Q: A lysine on a strand of the target, replication protein RepA from a Candidatus Aenigmatarchaeota archaeon, meets this nanobody's CDR3 through packing, charge and backbone hydrogen bonding.

The target sequence is: MFALRYIPKKISEINSKTDSRIAIVGKVIEQGENSFVLEDDSGKVEIESEEEVELNKTVRVFCSLTENQLKADIVQSLNGFDLNLFNKVKELYNKAGV

The starting nanobody, numbered sequentially along its chain, is: QVKLEESGGGSVQTGGSLRLTCAASGRTLSTYSMGWFRQAPGKEREFVSGISWNGGLTGYADSVKGRFTISRDNAKNTVDLQMNSLKPEDTAIYYCAATDLNTGRLPARRVDYWGQGTQVTVSS

The predicted pose of the binder on its target:
């Protein structure tokens, strides 16, 4: 059995030469006809999607990167997710060495 | 406030090469993806090539893949398009474009800044 693995990335870290399956967490700031725009603290990216996504929602998008185009494989709603709190907890863990 | 200025256009024979340069002024575009569109007479403006601000994403229209190469130099605030094996179908006005999306394929609706255009003519 072979499981697909998606590597977490910030938008600014996306590199088509090294990445093929990535996961991005961000806020949906635009819904297009066959795509949407996702924003994190590092930038904005357009993701092709056959699924409609809700504006202003925080989502985790599991993407395939093909021909320098991001295509959504799975869009996961992260309702109630507090990105600021998540980042603050990460900072505290980094200071503590964990 | 940003001005995009294209250079390097001109006339060449079929099979020839040209290198287009887009220079940005007015502010740094280090967080902008940049690229090229073209428009032949009587046709709609179409995407040609793009490159993200860190170079991690590049894109090409199918009609130019393998013949055109995009690159950027953030220190010079420029983007280049090397155009090889040119065909008469490549004849168009080429426009530099910039967007704040991290992308190699610039959607025209999200272009924040356009250049004035440079003519490329490829004769038989």
């Amino acid at each position: 059995m072979f499981a697909l693995r998606y590597i977490p990335k910030k938008i600014s870290e996306i590199n088509s030469k090294t990445d093929s399956r990535i996961a991005i967490v961000g806020k949906v700031i635009e819904q297009g006809e066959n795509s949407f725009v996702l924003e994190d603290d590092s930038g904005k990216v357009e993701i092709e999607s056959e699924e409609e996504v809700e504006l202003n929602k925080t989502v985790r998008v599991f993407c395939s990167l093909t021909e320098n185009q991001l295509k959504a494989d799975i869009v996961q709603s992260l309702n109630g997710f507090d990105l600021n709190l998540f980042n603050k907890v990460k900072e505290l863990y980094n200071k503590a060495g964990v | 406030q940003v001005k995009l200025e294209e250079s390097g256009g001109g006339s060449v024979q079929t099979g020839g090469s040209l290198r287009l340069t887009c220079a940005a002024s007015g502010r740094t575009l280090s967080t902008y993806s940049m690229g090229w569109f073209r428009q032949a007479p009587g046709k709609e403006r179409e995407f040609v090539s793009g490159i993200s601000w860190n170079g991690g994403l590049t894109g090409y229209a199918d009609s130019v893949k393998g013949r055109f190469t995009i690159s950027r130099d953030n220190a010079k605030n420029t983007v280049d398009l090397q155009m090889n094996s040119l065909k008469p179908e490549d004849t168009a006005i080429y426009y530099c474009a910039a967007t704040d999306l991290n992308t190699g394929r610039l959607p025209a609706r999200r272009v924040d800044y356009w250049g004035q255009g440079t003519q490329v003519t490829v004769s038989s």

What surrounds that lysine, and how is each trial judged?

A: That is the target's Lys44. The binder's CDR3 covers the strands around it, while CDR2 lies along the target's Ser12 to Ser16 and reaches Leu65 and Asn68. All structures and outcomes here are computed predictions, with no binding measurements behind them. Each trial is compared with the working design, the best so far.

Q: The binder's Asp100, in CDR3, packs against Lys44 and forms a salt bridge with it. What does glycine in place of Asp100 do?

A: The predicted effect is strongly negative, and no reliable binding pose emerges. Glycine removes the charge pairing and may also loosen the loop.

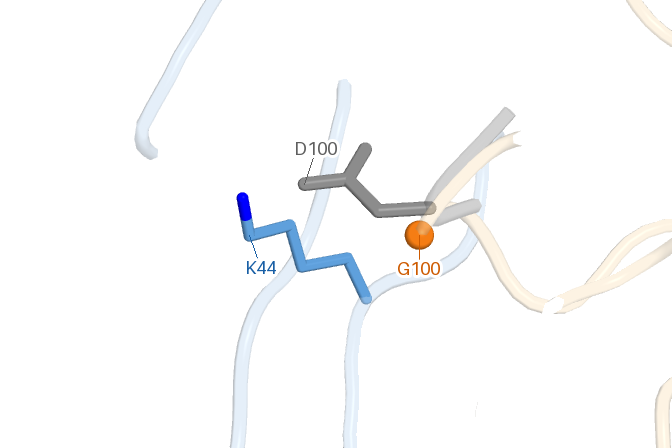
Glycine in place of Asp100, with the old residue gray, the new one orange and the target's Lys44 blue. Here and below, any dashes link polar atoms that lie close in one sampled model; a bond that most other predictions lack is treated as absent in the text.

Q: Arg109 in CDR3 forms salt bridges with the target's Glu30 and Glu46. What about tyrosine in its place?

A: It is predicted to be harmless but no improvement, so arginine stays. Tyrosine hydrogen-bonds to Glu46, and the binder's Leu57, Pro107 and Arg110 gain packing, which may offset the lost bridges.

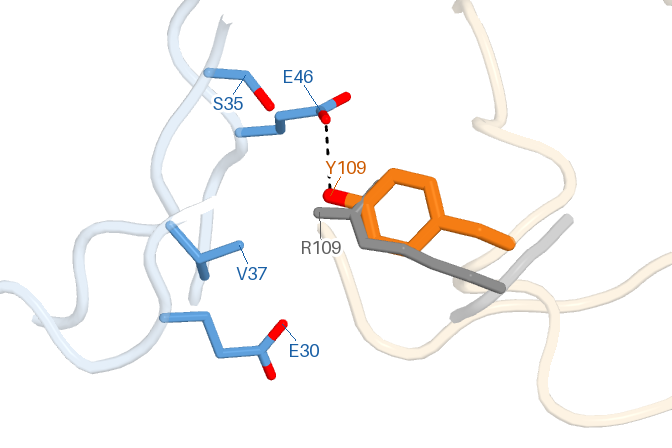
Tyrosine in place of Arg109, near the target's Glu30 and Glu46.

Q: Gly56 in CDR2 hydrogen-bonds through its backbone to the target's Ser16. How does serine in its place fare?

A: The predicted effect is neutral, and glycine remains. Serine keeps those bonds, adds one to the target's Ile14 backbone and rests against Asn15. The extra contacts bring no evident benefit.

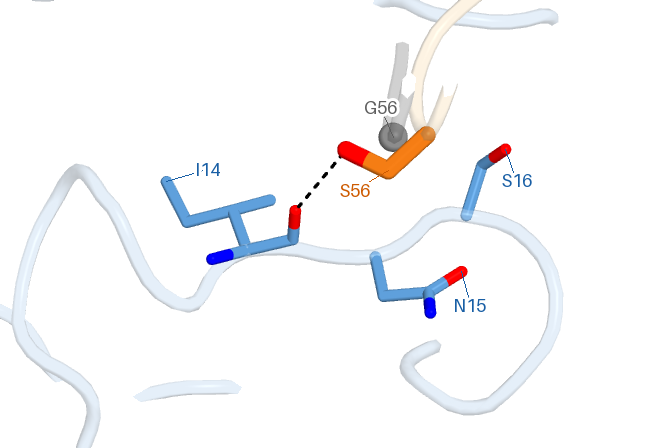
Serine in place of Gly56, beside the target's Ile14, Asn15 and Ser16.

Q: The next trial puts glutamate in place of Thr58, threonine in place of Pro107 and phenylalanine in place of Arg109. Thr58, in CDR2, bonds through its backbone to the target's Asn68; in CDR3, Pro107 grazes Glu46 and Arg109 has its salt bridges. What follows?

A: This variant is expected to be a weaker binder. Glu58 keeps the backbone bond, but Thr107 and Phe109 make no lasting contact, while the binder's Arg110 picks up Glu46. Losing Arg109's bridges may contribute, though no substitution is isolated.

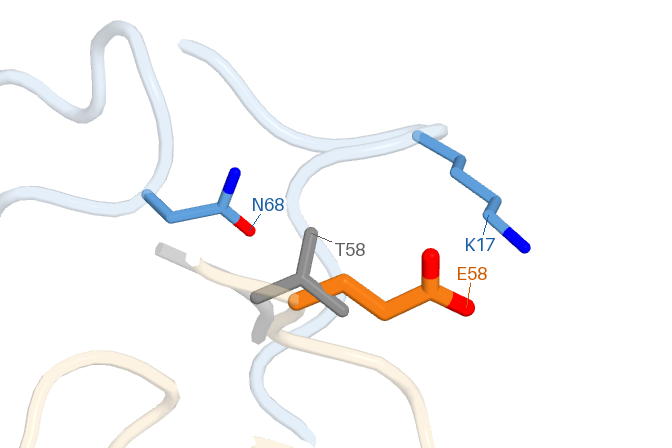
Glutamate in place of Thr58, with the target's Lys17 and Asn68.

Q: Arg110 in CDR3 pairs with the target's Glu30 but sits near the similarly charged Lys44. What about glycine in its place?

A: That is predicted to be very harmful, leaving the pose uncertain. The salt bridge, or arginine's support of the loop, probably outweighs any repulsion.

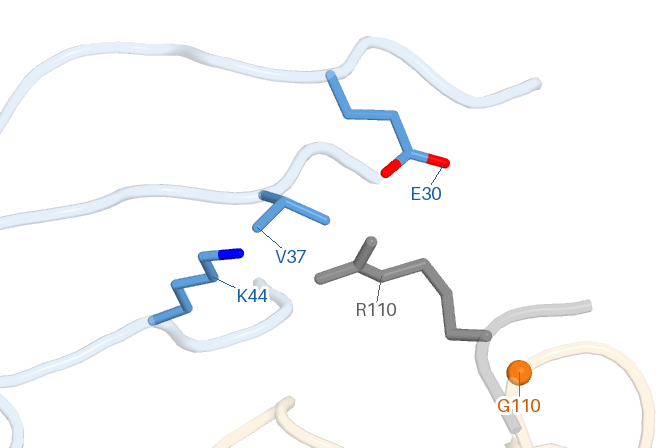
Glycine in place of Arg110, near the target's Glu30, Val37 and Lys44.

Q: And tyrosine in place of Thr58, whose backbone bonds to the target's Asn68?

A: The predicted effect is positive, and Tyr58 enters the working design. It keeps the bond and also packs against Asn68, presumably because its ring offers more reach and surface than threonine.

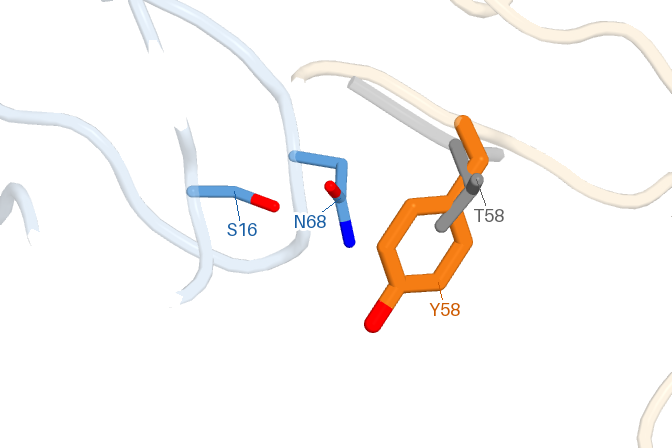
Tyrosine in place of Thr58, beside the target's Ser16 and Asn68.

Q: Leu101 in CDR3 lies against the target's Val37, Lys44, Val45 and Glu46. What happens with proline in its place?

A: A much weaker binder is expected, with no dependable pose. Proline has less reach and constrains the backbone, which may disturb the neighboring bonds to Lys44.

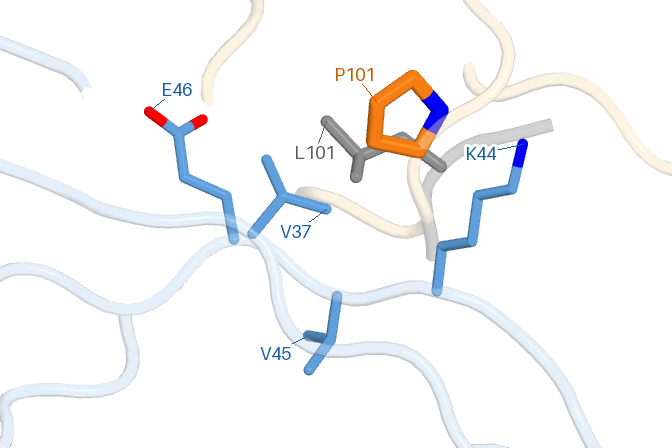
Proline in place of Leu101, with the target's Val37, Lys44, Val45 and Glu46.

Q: What about methionine in place of Leu101, against that same patch?

A: It is predicted to be helpful and is carried forward. Methionine touches the same residues, and the binder's Arg110 no longer sits close to Lys44. A flexible hydrophobic chain may fit this strand surface more comfortably.

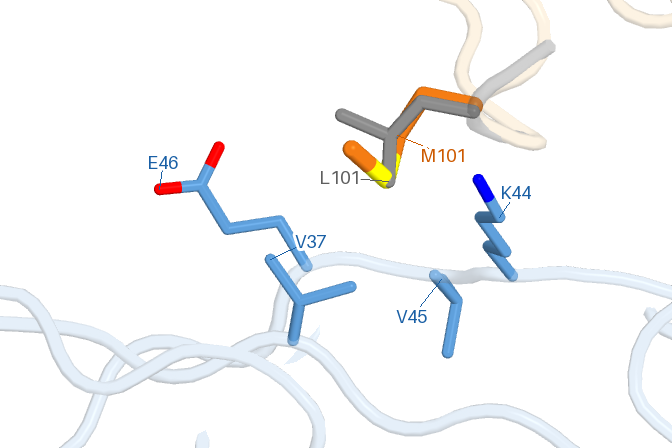
Methionine in place of Leu101, with the target's Val37, Lys44, Val45 and Glu46.

Q: Leu29 in CDR1 has no consistent contact with the target. What does isoleucine in its place do?

A: The predicted effect is strongly negative. Isoleucine makes no consistent contact either, so the contacts do not explain this; altered loop packing is one possibility.

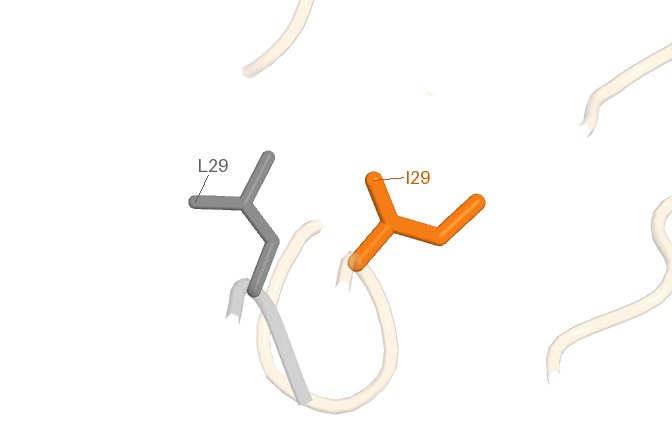
Isoleucine in place of Leu29, with no target residue near enough to draw.

Q: Now take alanine in place of Trp53, leucine in place of Met101 and histidine in place of Asn102. Trp53, in CDR2, currently makes no stable contact, and Met101 covers the strand patch. Asn102, in CDR3, packs against the target's Ile11 and bonds to the backbones of Ile11 and Lys44. What results?

A: This is expected to be a stronger binder and becomes the working design. Ala53 makes no stable contact, and Leu101 covers the patch except Glu46. His102 keeps the Lys44 bond, packs against the target's Ile11 and Ser12, and bonds to the Ile14 backbone. Its polar ring may suit that helix end, but the credit cannot be divided among the substitutions.

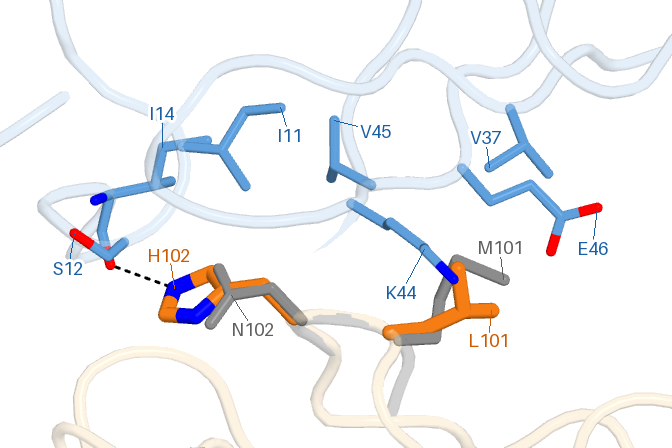
Histidine in place of Asn102 and leucine in place of Met101, near the target's Ile11, Ser12, Ile14 and Lys44.

Q: What about aspartate in place of Gly55, tryptophan in place of Gly56 and glycine in place of Asp100? The old residues respectively brush the target's Lys17, bond to Ser16 and pair with Lys44.

A: Together they are predicted to be very harmful, and no trustworthy pose remains. Gly100 is damaging alone in the earlier trial, so the CDR2 substitutions cannot be judged separately.

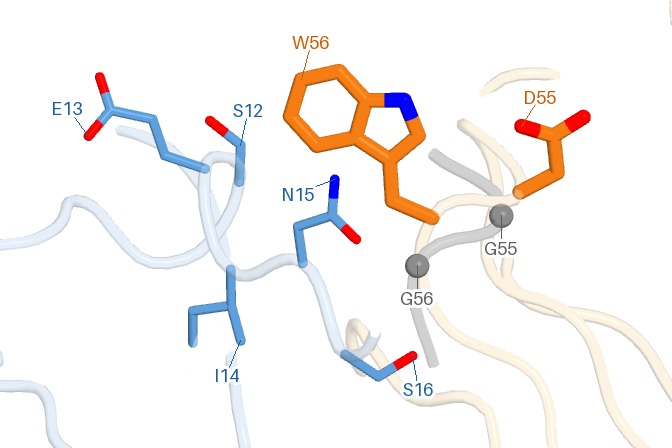
Tryptophan in place of Gly56 and aspartate in place of Gly55, along the target's Ser12 to Ser16.

Q: Another trial has phenylalanine in place of Gly56, methionine in place of Leu57 and glycine in place of Leu101. Gly56 bonds to the target's Ser16, Leu57 touches Ile14, Leu65 and Asn68, and Leu101 covers the strand patch. How does it fare?

A: A far weaker binder is expected. Phe56 keeps its backbone bonds, and both it and Met57 gain packing around the target's Asn15, but Gly101 only skims Lys44. Among other shifts, the binder's Arg109 loses Glu30. Uncovering the patch is a plausible cause, though not an isolated one.

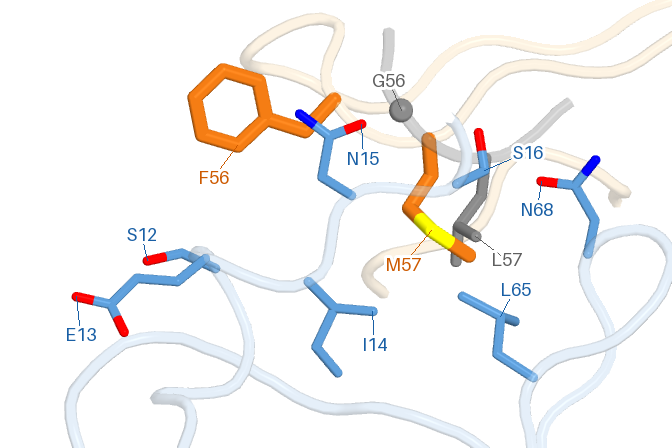
Methionine in place of Leu57 and phenylalanine in place of Gly56, near the target's Ile14, Asn15, Ser16 and Leu65.

Q: And tyrosine alone in place of Leu57, in CDR2, against the target's Ile14, Leu65 and Asn68?

A: The predicted effect is sharply negative. Tyrosine keeps those contacts and adds Ser16, but the binder's Asn54 loses its bond to the Ile14 backbone, and Tyr58 shifts its packing from the target's Asn68 to Lys17. The larger ring probably displaces its neighbors.

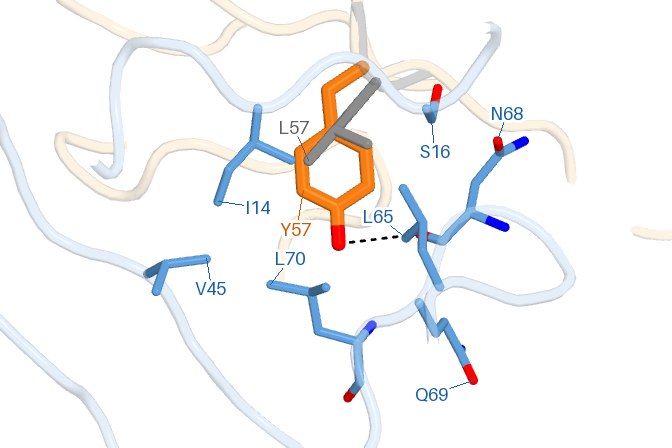
Tyrosine in place of Leu57, among the target's Ile14, Ser16, Leu65 and Asn68.

Q: How about asparagine in place of Leu57, starting from those same contacts?

A: It is predicted to be harmful, though less so than tyrosine. Asparagine touches the target's Ile14 and bonds to the Ser16 backbone but loses Leu65 and Asn68, and the binder's Tyr58 again shifts to Lys17. A polar amide seems ill suited to this hydrophobic spot.

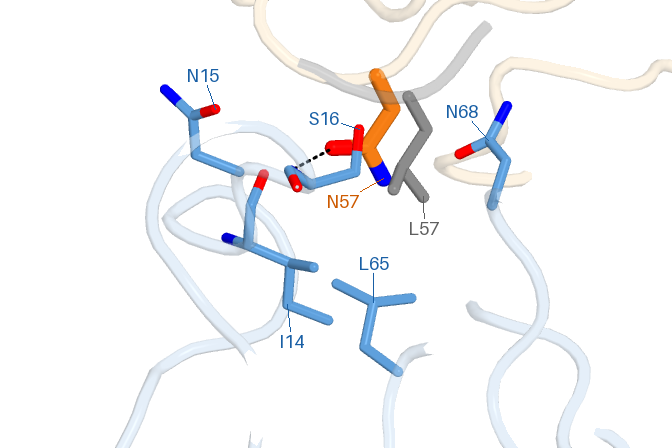
Asparagine in place of Leu57, among the target's Ile14, Ser16, Leu65 and Asn68.

Q: What does proline do in place of Arg110, a partner of the target's Glu30?

A: The variant is expected to be a much weaker binder. Proline makes no sustained contact, and the binder's Arg109 loses its bridge to Glu46. As with glycine, lost charge and altered loop shape may both matter.

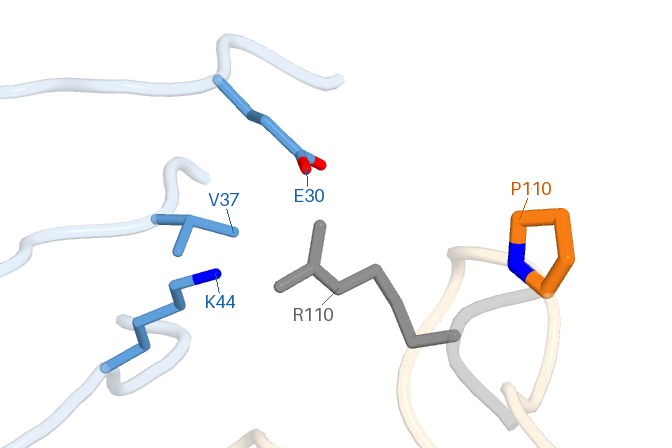
Proline in place of Arg110, near the target's Glu30, Val37 and Lys44.

Q: Consider asparagine in place of Leu101, phenylalanine in place of His102 and threonine in place of Arg109. The old residues respectively meet the target's strand patch, its helix end and Lys44, and Glu30 and Glu46. What happens?

A: The predicted effect is strongly negative, with no credible pose. Hydrophobic packing, side-chain hydrogen bonding and charge all change together, so the cause is unresolved.

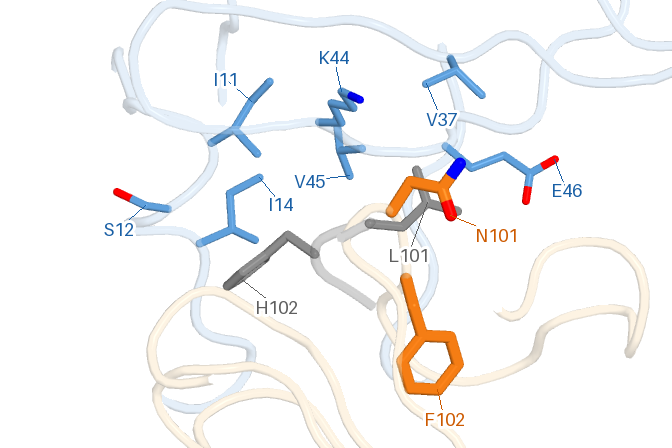
Phenylalanine in place of His102 and asparagine in place of Leu101, laid onto the earlier design's pose near the target's Ile11, Ile14, Val37 and Lys44.

Q: Which design is best overall?

A: It carries Ala53, Tyr58 and His102, has a confidently modelled interface, and is expected to be a much stronger binder than the start.

Its sequence is: QVKLEESGGGSVQTGGSLRLTCAASGRTLSTYSMGWFRQAPGKEREFVSGISANGGLYGYADSVKGRFTISRDNAKNTVDLQMNSLKPEDTAIYYCAATDLHTGRLPARRVDYWGQGTQVTVSS

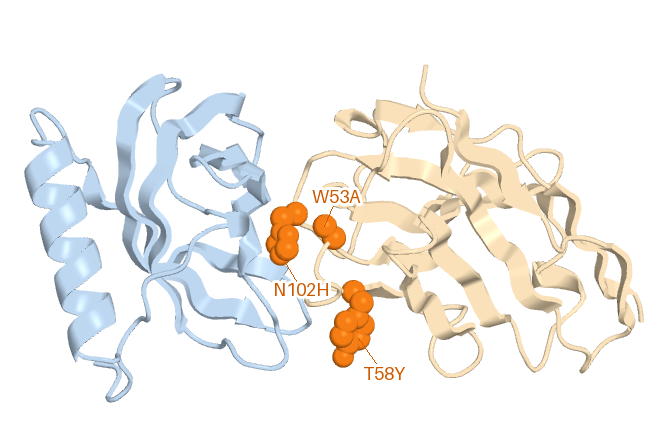
The final complex, with the target pale blue, the binder pale orange and side chains that differ from the start as orange spheres.

Q: What does this target want from a binder?

A: In CDR3, the predictions favor Asp100 against the target's Lys44, leucine or methionine at 101 over Val37 and Val45, and Arg110 facing Glu30. Position 109 accepts arginine or tyrosine, both able to bond to Glu46. Histidine fits at 102, though its support comes only from a combined trial.

In CDR2, they favor backbone bonding from glycine or serine at 56 to the target's Ser16, leucine at 57 against Ile14 and Leu65, and tyrosine at 58 against Asn68. They disfavor glycine or proline where tried at the CDR3 anchors, tyrosine or asparagine at 57, and isoleucine at 29, even though that position makes no steady contact.